# Substitutions in a minibinder against the Chlamydomonadales G10 protein

The target was the G10 protein from Chlamydomonadales, possibly a single domain of it.

Target sequence: MSLRRKLKGKKPPEGWELIEEVIEDFEQQLKEAVNEEHEGKRKTELTWKIHRLHWEKNRFIYDLMYQRKVMSRELFEWLVREKVADGSLIAKWRKPGYEILCSMLAIQKGNHNFGTTSHCRVPLRARAKQQRITPDVQTGCISCASGDGK

Starting binder sequence: NLREMFRIFREMRHAFRRIKLYLRVILRFELRQSGDSEELREFAERFEELFEYAEEFFERAEEELEERLRREQQ

In silico complex, binder last:
């Protein structure tokens, strides 16, 4: 379902028109990533691109609301209600240790064997020196622990 | 090869488009909060034109590569 059809007949709060083009660009790229033909590519690599775009879209919203502080609360809450913004992920970014969390999947107990968190949650500086740096299978994230994004 | 070049040009088109759109958003918010500045508006318009030109350049190159890929498969 396209963004325009999802929002048809709804009256967005003031300020939506300022970000609409950016959000539509993210939604278009997400749509293309789902439909992308992949000679020689694995399905997990396609899924990684979708996770990256989702993170970037929501980071754009988080940046405007909490870093630049130019987005109204009314607009932000409307974006969450309409499921344009991922409220859970954005809320986690406001918590110490989770400031650049790649996905809620990385901290969900049921998504990992033996109830452990994703390896990308281990700070790069805390990993064994001989340990290979590999992407998370589900998200493609290498590291999203505090201090690794700097 | 032509397929890898096509993917690179598509990624570059998306990157320039996103930069263009993000600058537009920042300008719109800045103008609402700081009042109107013709110098800032003119500067932002020139930057937007630059990235729009870059986006169009890669779009045309992408279309040419796609055409060549289609002909080579015929």
């Amino acid at each position: 379902m396209s963004l325009r059809r999802k929002l048809k007949g709804k009256k967005p709060p003031e300020g939506w028109e300022l970000i609409e083009e950016v959000i539509e660009d993210f939604e278009q790229q997400l749509k293309e990533a789902v439909n992308e033909e992949h000679e020689g590519k694995r399905k997990t690599e396609l899924t990684w691109k979708i996770h990256r775009l989702h993170w970037e879209k929501n980071r754009f919203i988080y940046d405007l609301m909490y870093q630049r502080k130019v987005m109204s609360r009314e607009l932000f809450e409307w974006l969450v209600r309409e499921k344009v913004a991922d409220g859970s992920l954005i809320a986690k970014w406001r918590k110490p240790g989770y400031e650049i969390l790649c996905s809620m999947l990385a901290i969900q107990k049921g998504n990992h064997n033996f109830g452990t968190t994703s390896h990308c949650r281990v700070p790069l500086r805390a990993r064994a020196k001989q340990q290979r740096i590999t992407p998370d299978v589900q998200t493609g994230c290498i590291s999203c622990a505090s201090g690794d994004g700097k | 090869n032509l397929r890898e070049m096509f993917r690179i040009f598509r990624e570059m088109r998306h990157a320039f488009r996103r930069i263009k759109l993000y600058l537009r958003v920042i300008l719109r918010f800045e103008l609402r909060q700081s009042g109107d500045s013709e110098e800032l508006r003119e500067f932002a318009e020139r930057f937007e034109e630059l990235f729009e030109y870059a986006e169009e350049f890669f779009e045309r190159a992408e279309e040419e590569l796609e055409e060549r890929l289609r002909r080579e498969q015929q």

All structures and binding effects were computed from modelled interfaces, and none was measured.

## R24->S

With R24->S, predicted binding weakened relative to the baseline, the starting design. R24, in the binder's first helix, had packed against target E21 and formed a salt bridge with it. Serine is short and uncharged, so it probably could not replace that pairing, and the variant had no reliable pose.

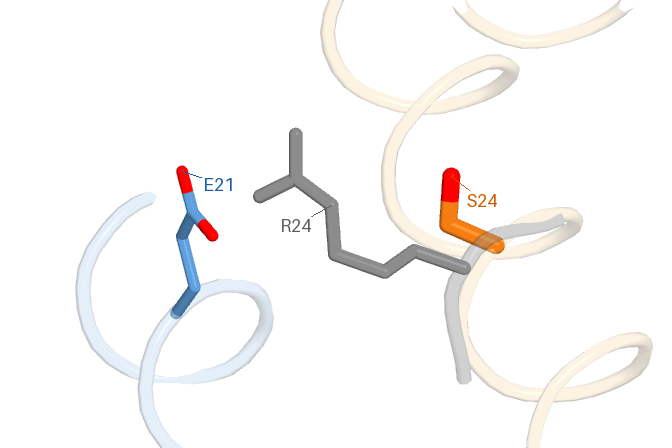
R24->S beside target E21, with the old side chain in gray, the new one in orange and target residues in blue. The close-ups each come from a single predicted structure, whose polar contacts are dashed; the text counts only contacts that most of the models share.

## R10->Y

The predicted outcome for R10->Y, against the baseline, was a loss. Earlier in the same helix, R10 had formed a salt bridge with target E36. The tyrosine variant could not be placed with confidence, perhaps because a neutral ring offered that acid no opposing charge.

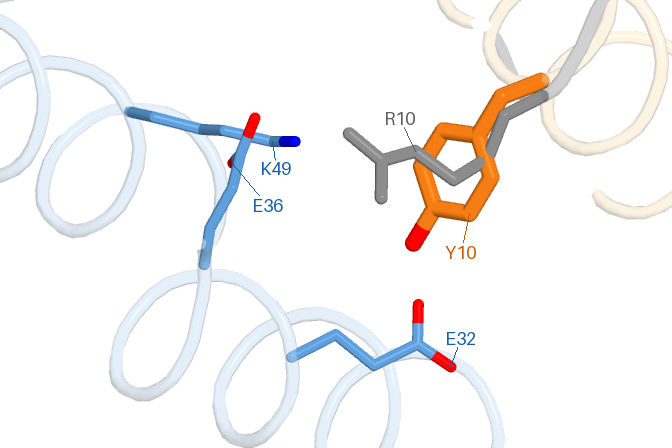
R10->Y near target E32, E36 and K49, with the variant laid onto the earlier pose.

## L21->E

When L21->E was introduced, modelled binding declined. L21, midway along the first helix, had rested against target E21, V22 and D25. Glutamate would bring a negative charge between acidic side chains and remove a hydrophobic partner for the valine, which may be why no dependable pose emerged.

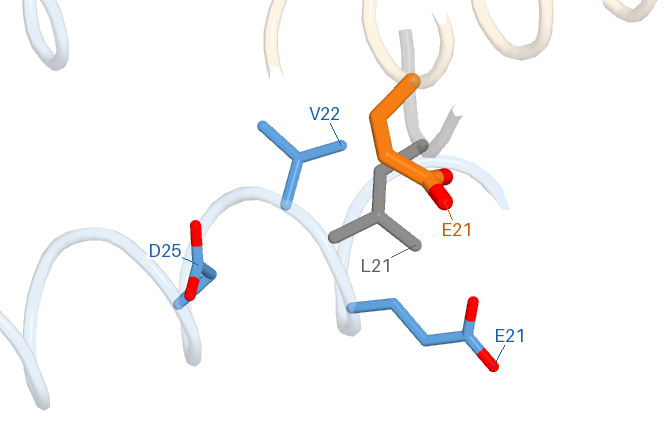
L21->E among target E21, V22 and D25.

## R32->S

For R32->S, the predicted verdict was essentially no change, and the substitution was not kept. Near the end of the first helix, R32 had formed salt bridges with target E14 and E17 and packed on target L18. Serine made no stable contact, and binder V25 lost its packing on target V22. These contacts appeared dispensable in this baseline.

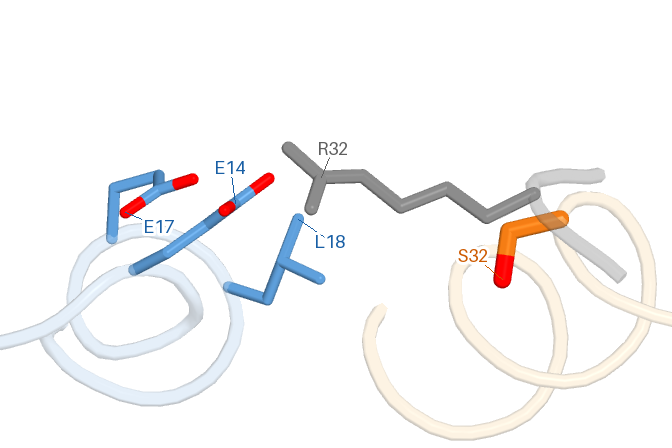
R32->S near target E14, E17 and L18.

## E11->Y

E11->Y reduced predicted target engagement. The first-helix glutamate had formed a salt bridge with target K49, whereas the tyrosine variant had no trustworthy placement. Losing the charge that complemented the lysine was a plausible cause.

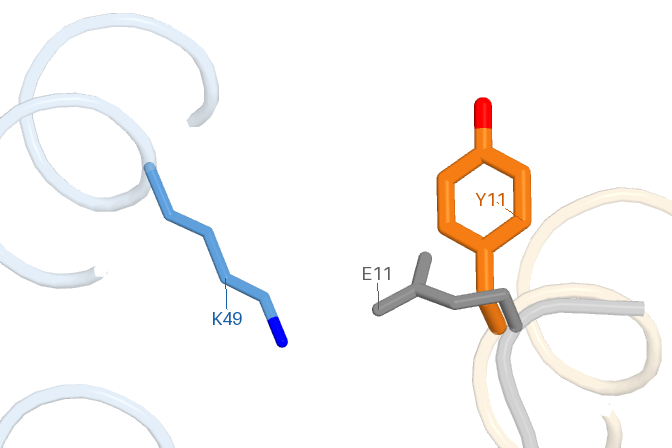
E11->Y beside target K49.

## H14->T

H14->T moved computed binding downward. H14 had packed on target Q29 from the first helix. Threonine has less reach and branches close to the backbone, which suits helices less well. Either might have mattered, but the pose was too uncertain to tell.

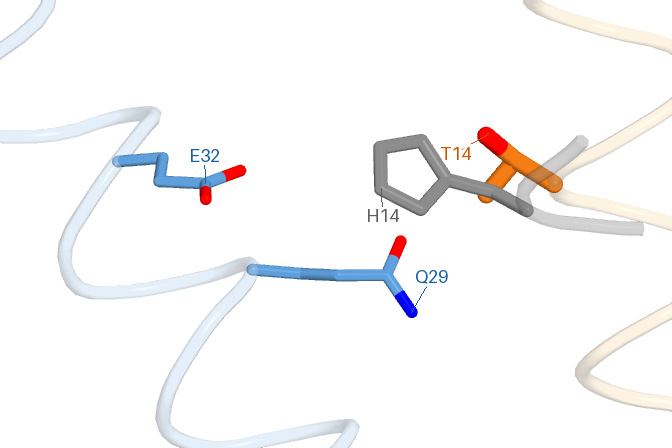
H14->T near target Q29 and E32.

## F29->Y

With F29->Y, predicted binding improved greatly, and this variant became the baseline. Late in the first helix, F29 had packed into a hydrophobic patch of target L18, I19, L64 and V70. Tyrosine kept all but I19, while binder V25 lost contact with target V22. The ring still suited the patch, but no hydrogen bond appeared for the added hydroxyl, and the contacts did not explain the gain.

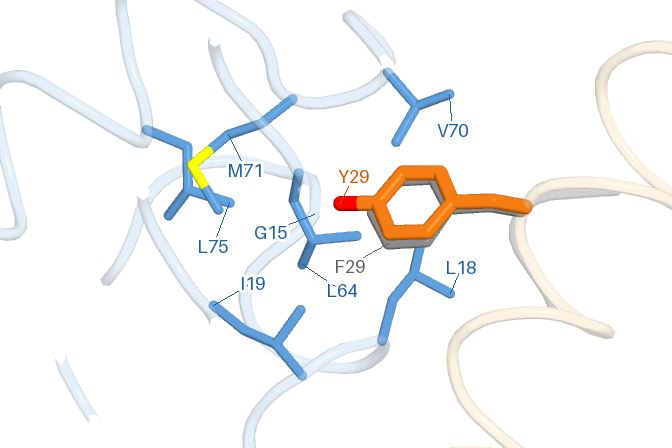
F29->Y amid target residues including L18, I19, L64 and V70.

## R18->I

The predicted outcome for R18->I was a large loss. From the middle of the first helix, R18 had formed salt bridges with target D25 and E56 and packed on target F26. Isoleucine could offer hydrophobic surface but neither the reach nor the charge for those acids, a likely reason the variant lacked a convincing pose.

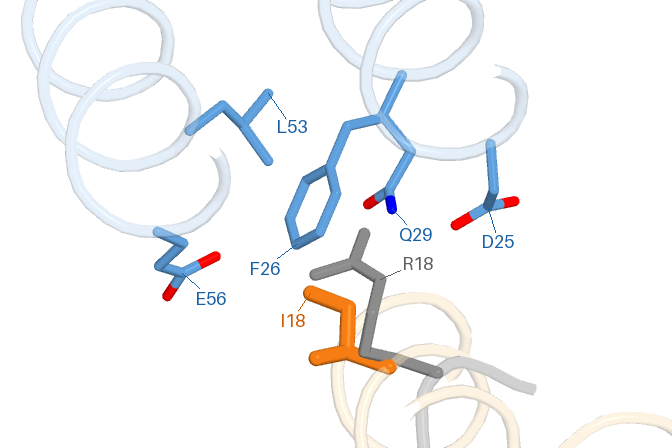
R18->I near target D25, F26 and E56.

## Y22->R

When Y22->R was introduced, modelled binding declined. Y22, a turn further along, had packed on target V22, F26 and F60. Arginine kept F60 and added a salt bridge with target D63, while binder R18 traded its bridge to target D25 for a hydrogen bond to target Q29. The new charge pair apparently did not compensate for the ring's broader packing.

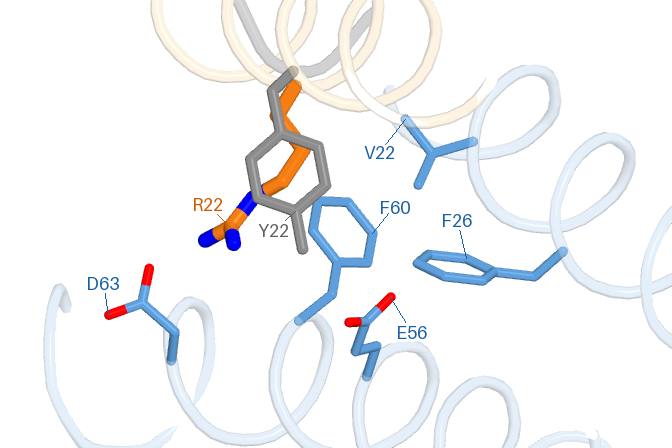
Y22->R among target V22, F26, F60 and D63.

## R7->Y

For R7->Y, the predicted verdict was a large improvement, and the variant became the baseline, carrying Y29 with it. Near the start of the first helix, R7 had lain against target R42, positive charge beside positive charge. With tyrosine the pose shifted, and the ring packed on target I133, P135 and I142. Relieved repulsion and new hydrophobic packing probably both helped.

Binder E4 also gained packing on target I133, binder E11 on target I142, and binder H14 on target R52 in place of Q29. The salt bridges from binder R10 and E11 to target E36 and K49, respectively, were lost.

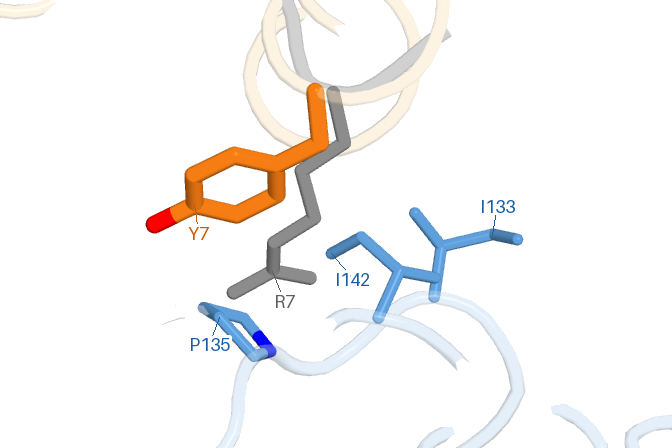
R7->Y with target I133, P135 and I142, the old binder laid onto the new pose.

## Y22->R with Y7 present

On this baseline, Y22->R sharply reduced predicted target engagement. Y22 had been packing on target D63, L64 and R68, whereas arginine packed only on target F60. The pose shifted, restoring the earlier contacts of binder R10, E11 and H14 but pulling binder Y7 off target I133 and P135. The ring at 22 thus seemed to help hold the far end of the helix in place.

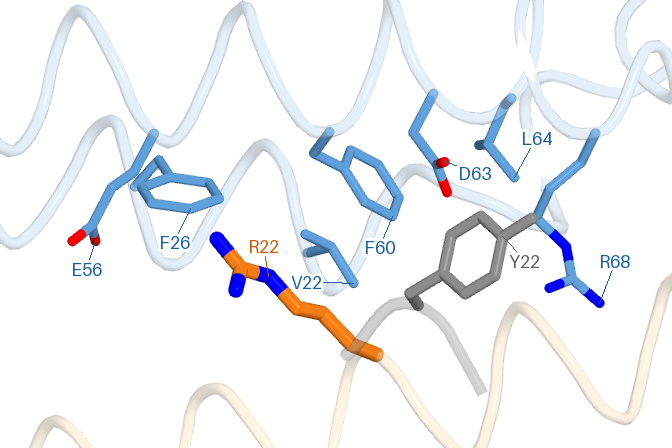
Y22->R near target F60, D63, L64 and R68.

## H14->G

H14->G sent computed binding steeply downward. Histidine had packed on target R52, but glycine merely grazed target E56, and binder Y22 lost contact with target L64. Glycine offers no side chain and tends to destabilize helices. As with threonine, the position appeared to need more bulk or better helical character.

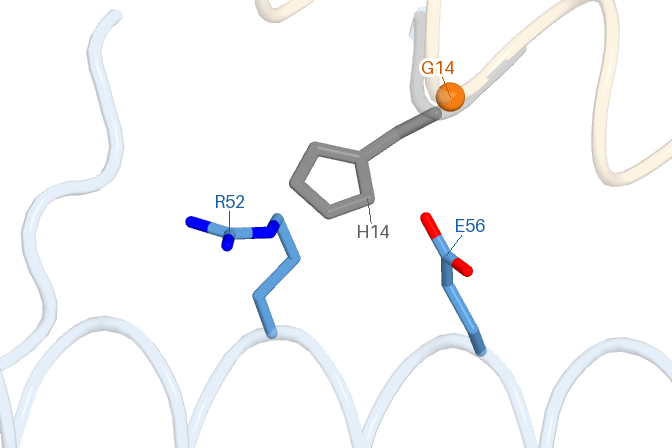
H14->G near target R52 and E56.

## R18->I with Y7 present

With R18->I, predicted binding weakened greatly relative to the baseline. Despite lying near the like charge of target R52, R18 had formed a salt bridge with target E56, packed on target W55 and K150, and hydrogen-bonded to the K150 backbone. Isoleucine packed on target D25 and F26 in a shifted pose, with binder Y7 leaving target I133 and P135 for R42. The salt bridge to E56, present in both baselines tested and impossible for isoleucine, was probably important.

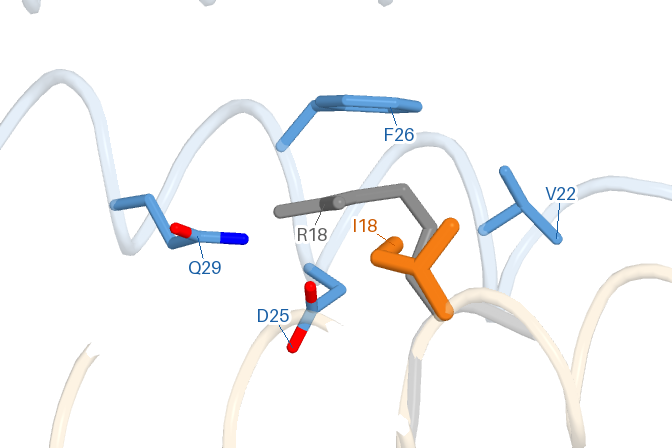
R18->I near target D25 and F26, with the old binder laid onto the new pose.

## R24->K

The predicted outcome for R24->K was a loss. Arginine had formed a salt bridge with target E21, which lysine scarcely reached. Together with the serine variant, this suggested that the site depended on arginine's length and broad guanidinium group as well as its charge.

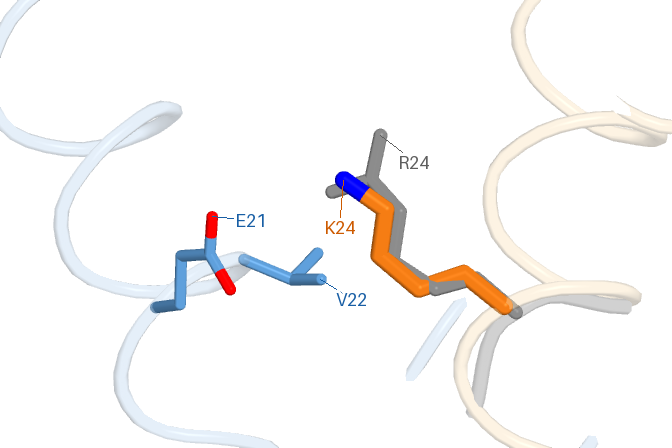
R24->K beside target E21 and V22.

## R32->N

When R32->N was introduced, modelled binding declined sharply. R32 had formed a salt bridge with target E17 and packed on target L18. Asparagine only brushed L18, and binder Y22 lost its packing on target L64. Since serine had been tolerated in the starting design, the arginine may have mattered more in the newer pose, or asparagine may have been especially unsuitable.

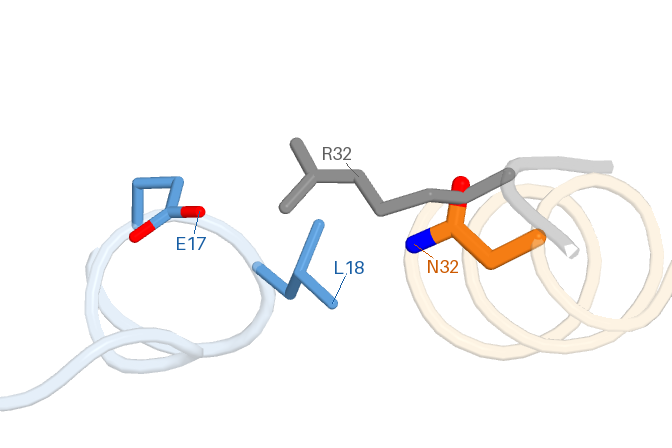
R32->N near target E17 and L18.

## I8->V

For I8->V, the predicted verdict was impairment. I8, next to binder Y7, had made marginal contact with target I133. The smaller valine made no lasting contact, although binder Y22 gained a hydrogen bond to target R68. Such small changes did not clearly account for the result.

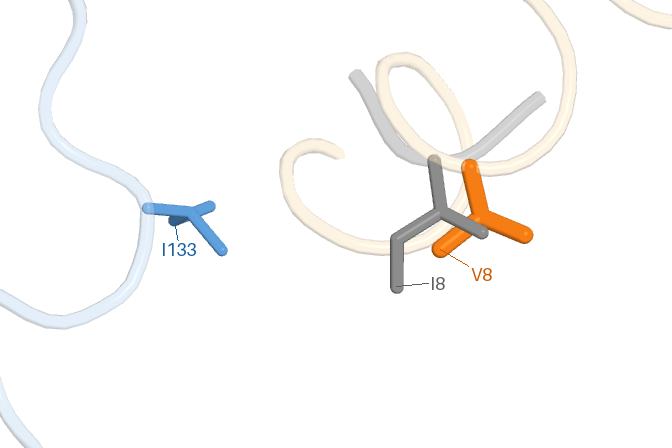
I8->V near target I133.

## R10->I

R10->I reduced predicted target engagement. R10 had hydrogen-bonded to the backbone of target G140, which an isoleucine side chain cannot do. Isoleucine found no steady partner, and binder Y7 lost its packing on target I133 and I142. The arginine may have helped secure the ring against that patch.

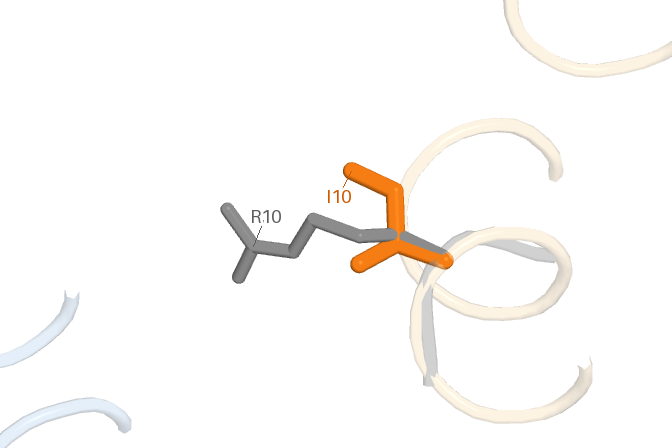
R10->I with the old binder laid onto the new pose and no target residue close enough to draw.

## R32->Y

R32->Y moved computed binding downward. Tyrosine hydrogen-bonded to target E14, replacing arginine's salt bridge with target E17 and packing on target L18. The pose shifted, taking binder Y7 from target I133 and P135 to R42. As with asparagine, a neutral residue seemed a poor substitute in this baseline.

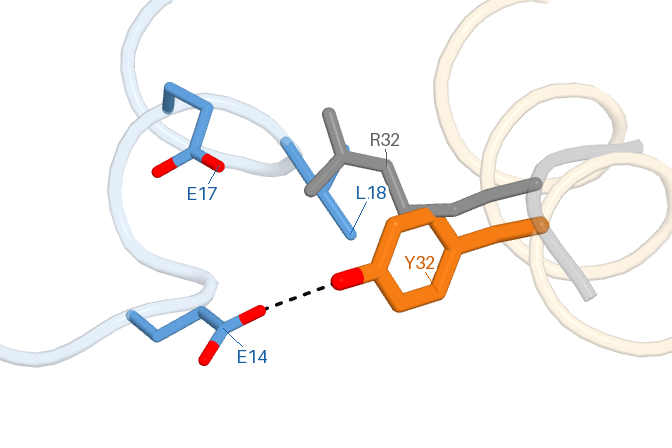
R32->Y near target E14, E17 and L18.

## V25->H

With V25->H, predicted binding weakened greatly. V25 had packed on target F60 and L64 from the first helix. Histidine retained both and hydrogen-bonded to the backbone of target L18, but the pose shifted and binder Y7 left target I133 and P135. The larger, polar ring probably fitted this hydrophobic site only by displacing the helix.

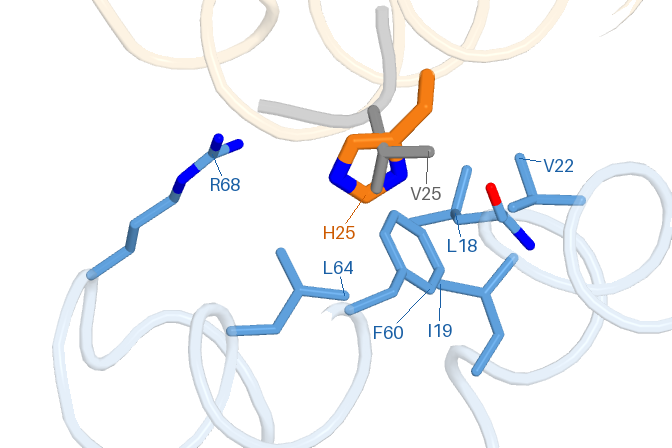
V25->H among target residues including L18, F60 and L64.

## What the predictions favored

The best design was R7->Y + F29->Y, predicted to bind far better than the start and modelled with a confident interface.

Final binder sequence: NLREMFYIFREMRHAFRRIKLYLRVILRYELRQSGDSEELREFAERFEELFEYAEEFFERAEEELEERLRREQQ

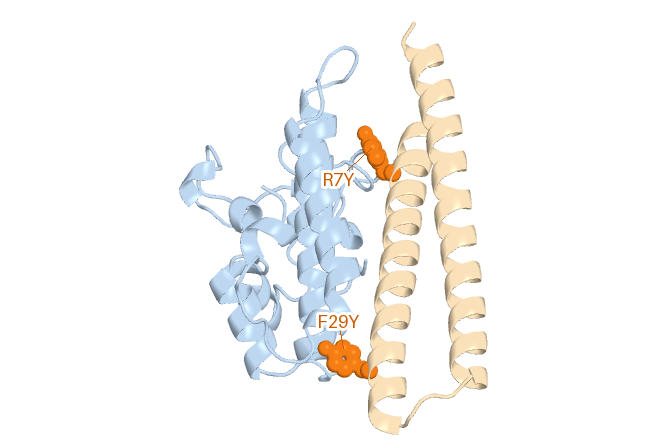
The final complex, with the target in pale blue, the binder in pale orange and the substituted side chains as orange spheres.

The predictions favored one long binder helix with a tyrosine near each end, Y7 on target I133, P135 and I142, and Y29 on target L18 and V70. Between them, binder L21 and a compact V25 covered the hydrophobic surface around target F60, and the ring of binder Y22 lay on target D63, L64 and R68.

Arginine was preferred at binder positions 18, 24 and, in the final pose, 32, facing target E56, E21 and E17 respectively, and at 10, beside the backbone of target G140. Binder E11 and H14 supplied an opposing charge and a packing ring for target R52, though E11 was varied only in the earlier pose.

The models disfavored a positive charge at binder position 7, an acid at 21, arginine at 22, a bulky polar residue at 25, and smaller side chains at 8, 14 and 24. A new salt bridge or hydrogen bond did not make up for substitutions that cost hydrophobic packing, particularly those that dislodged binder Y7.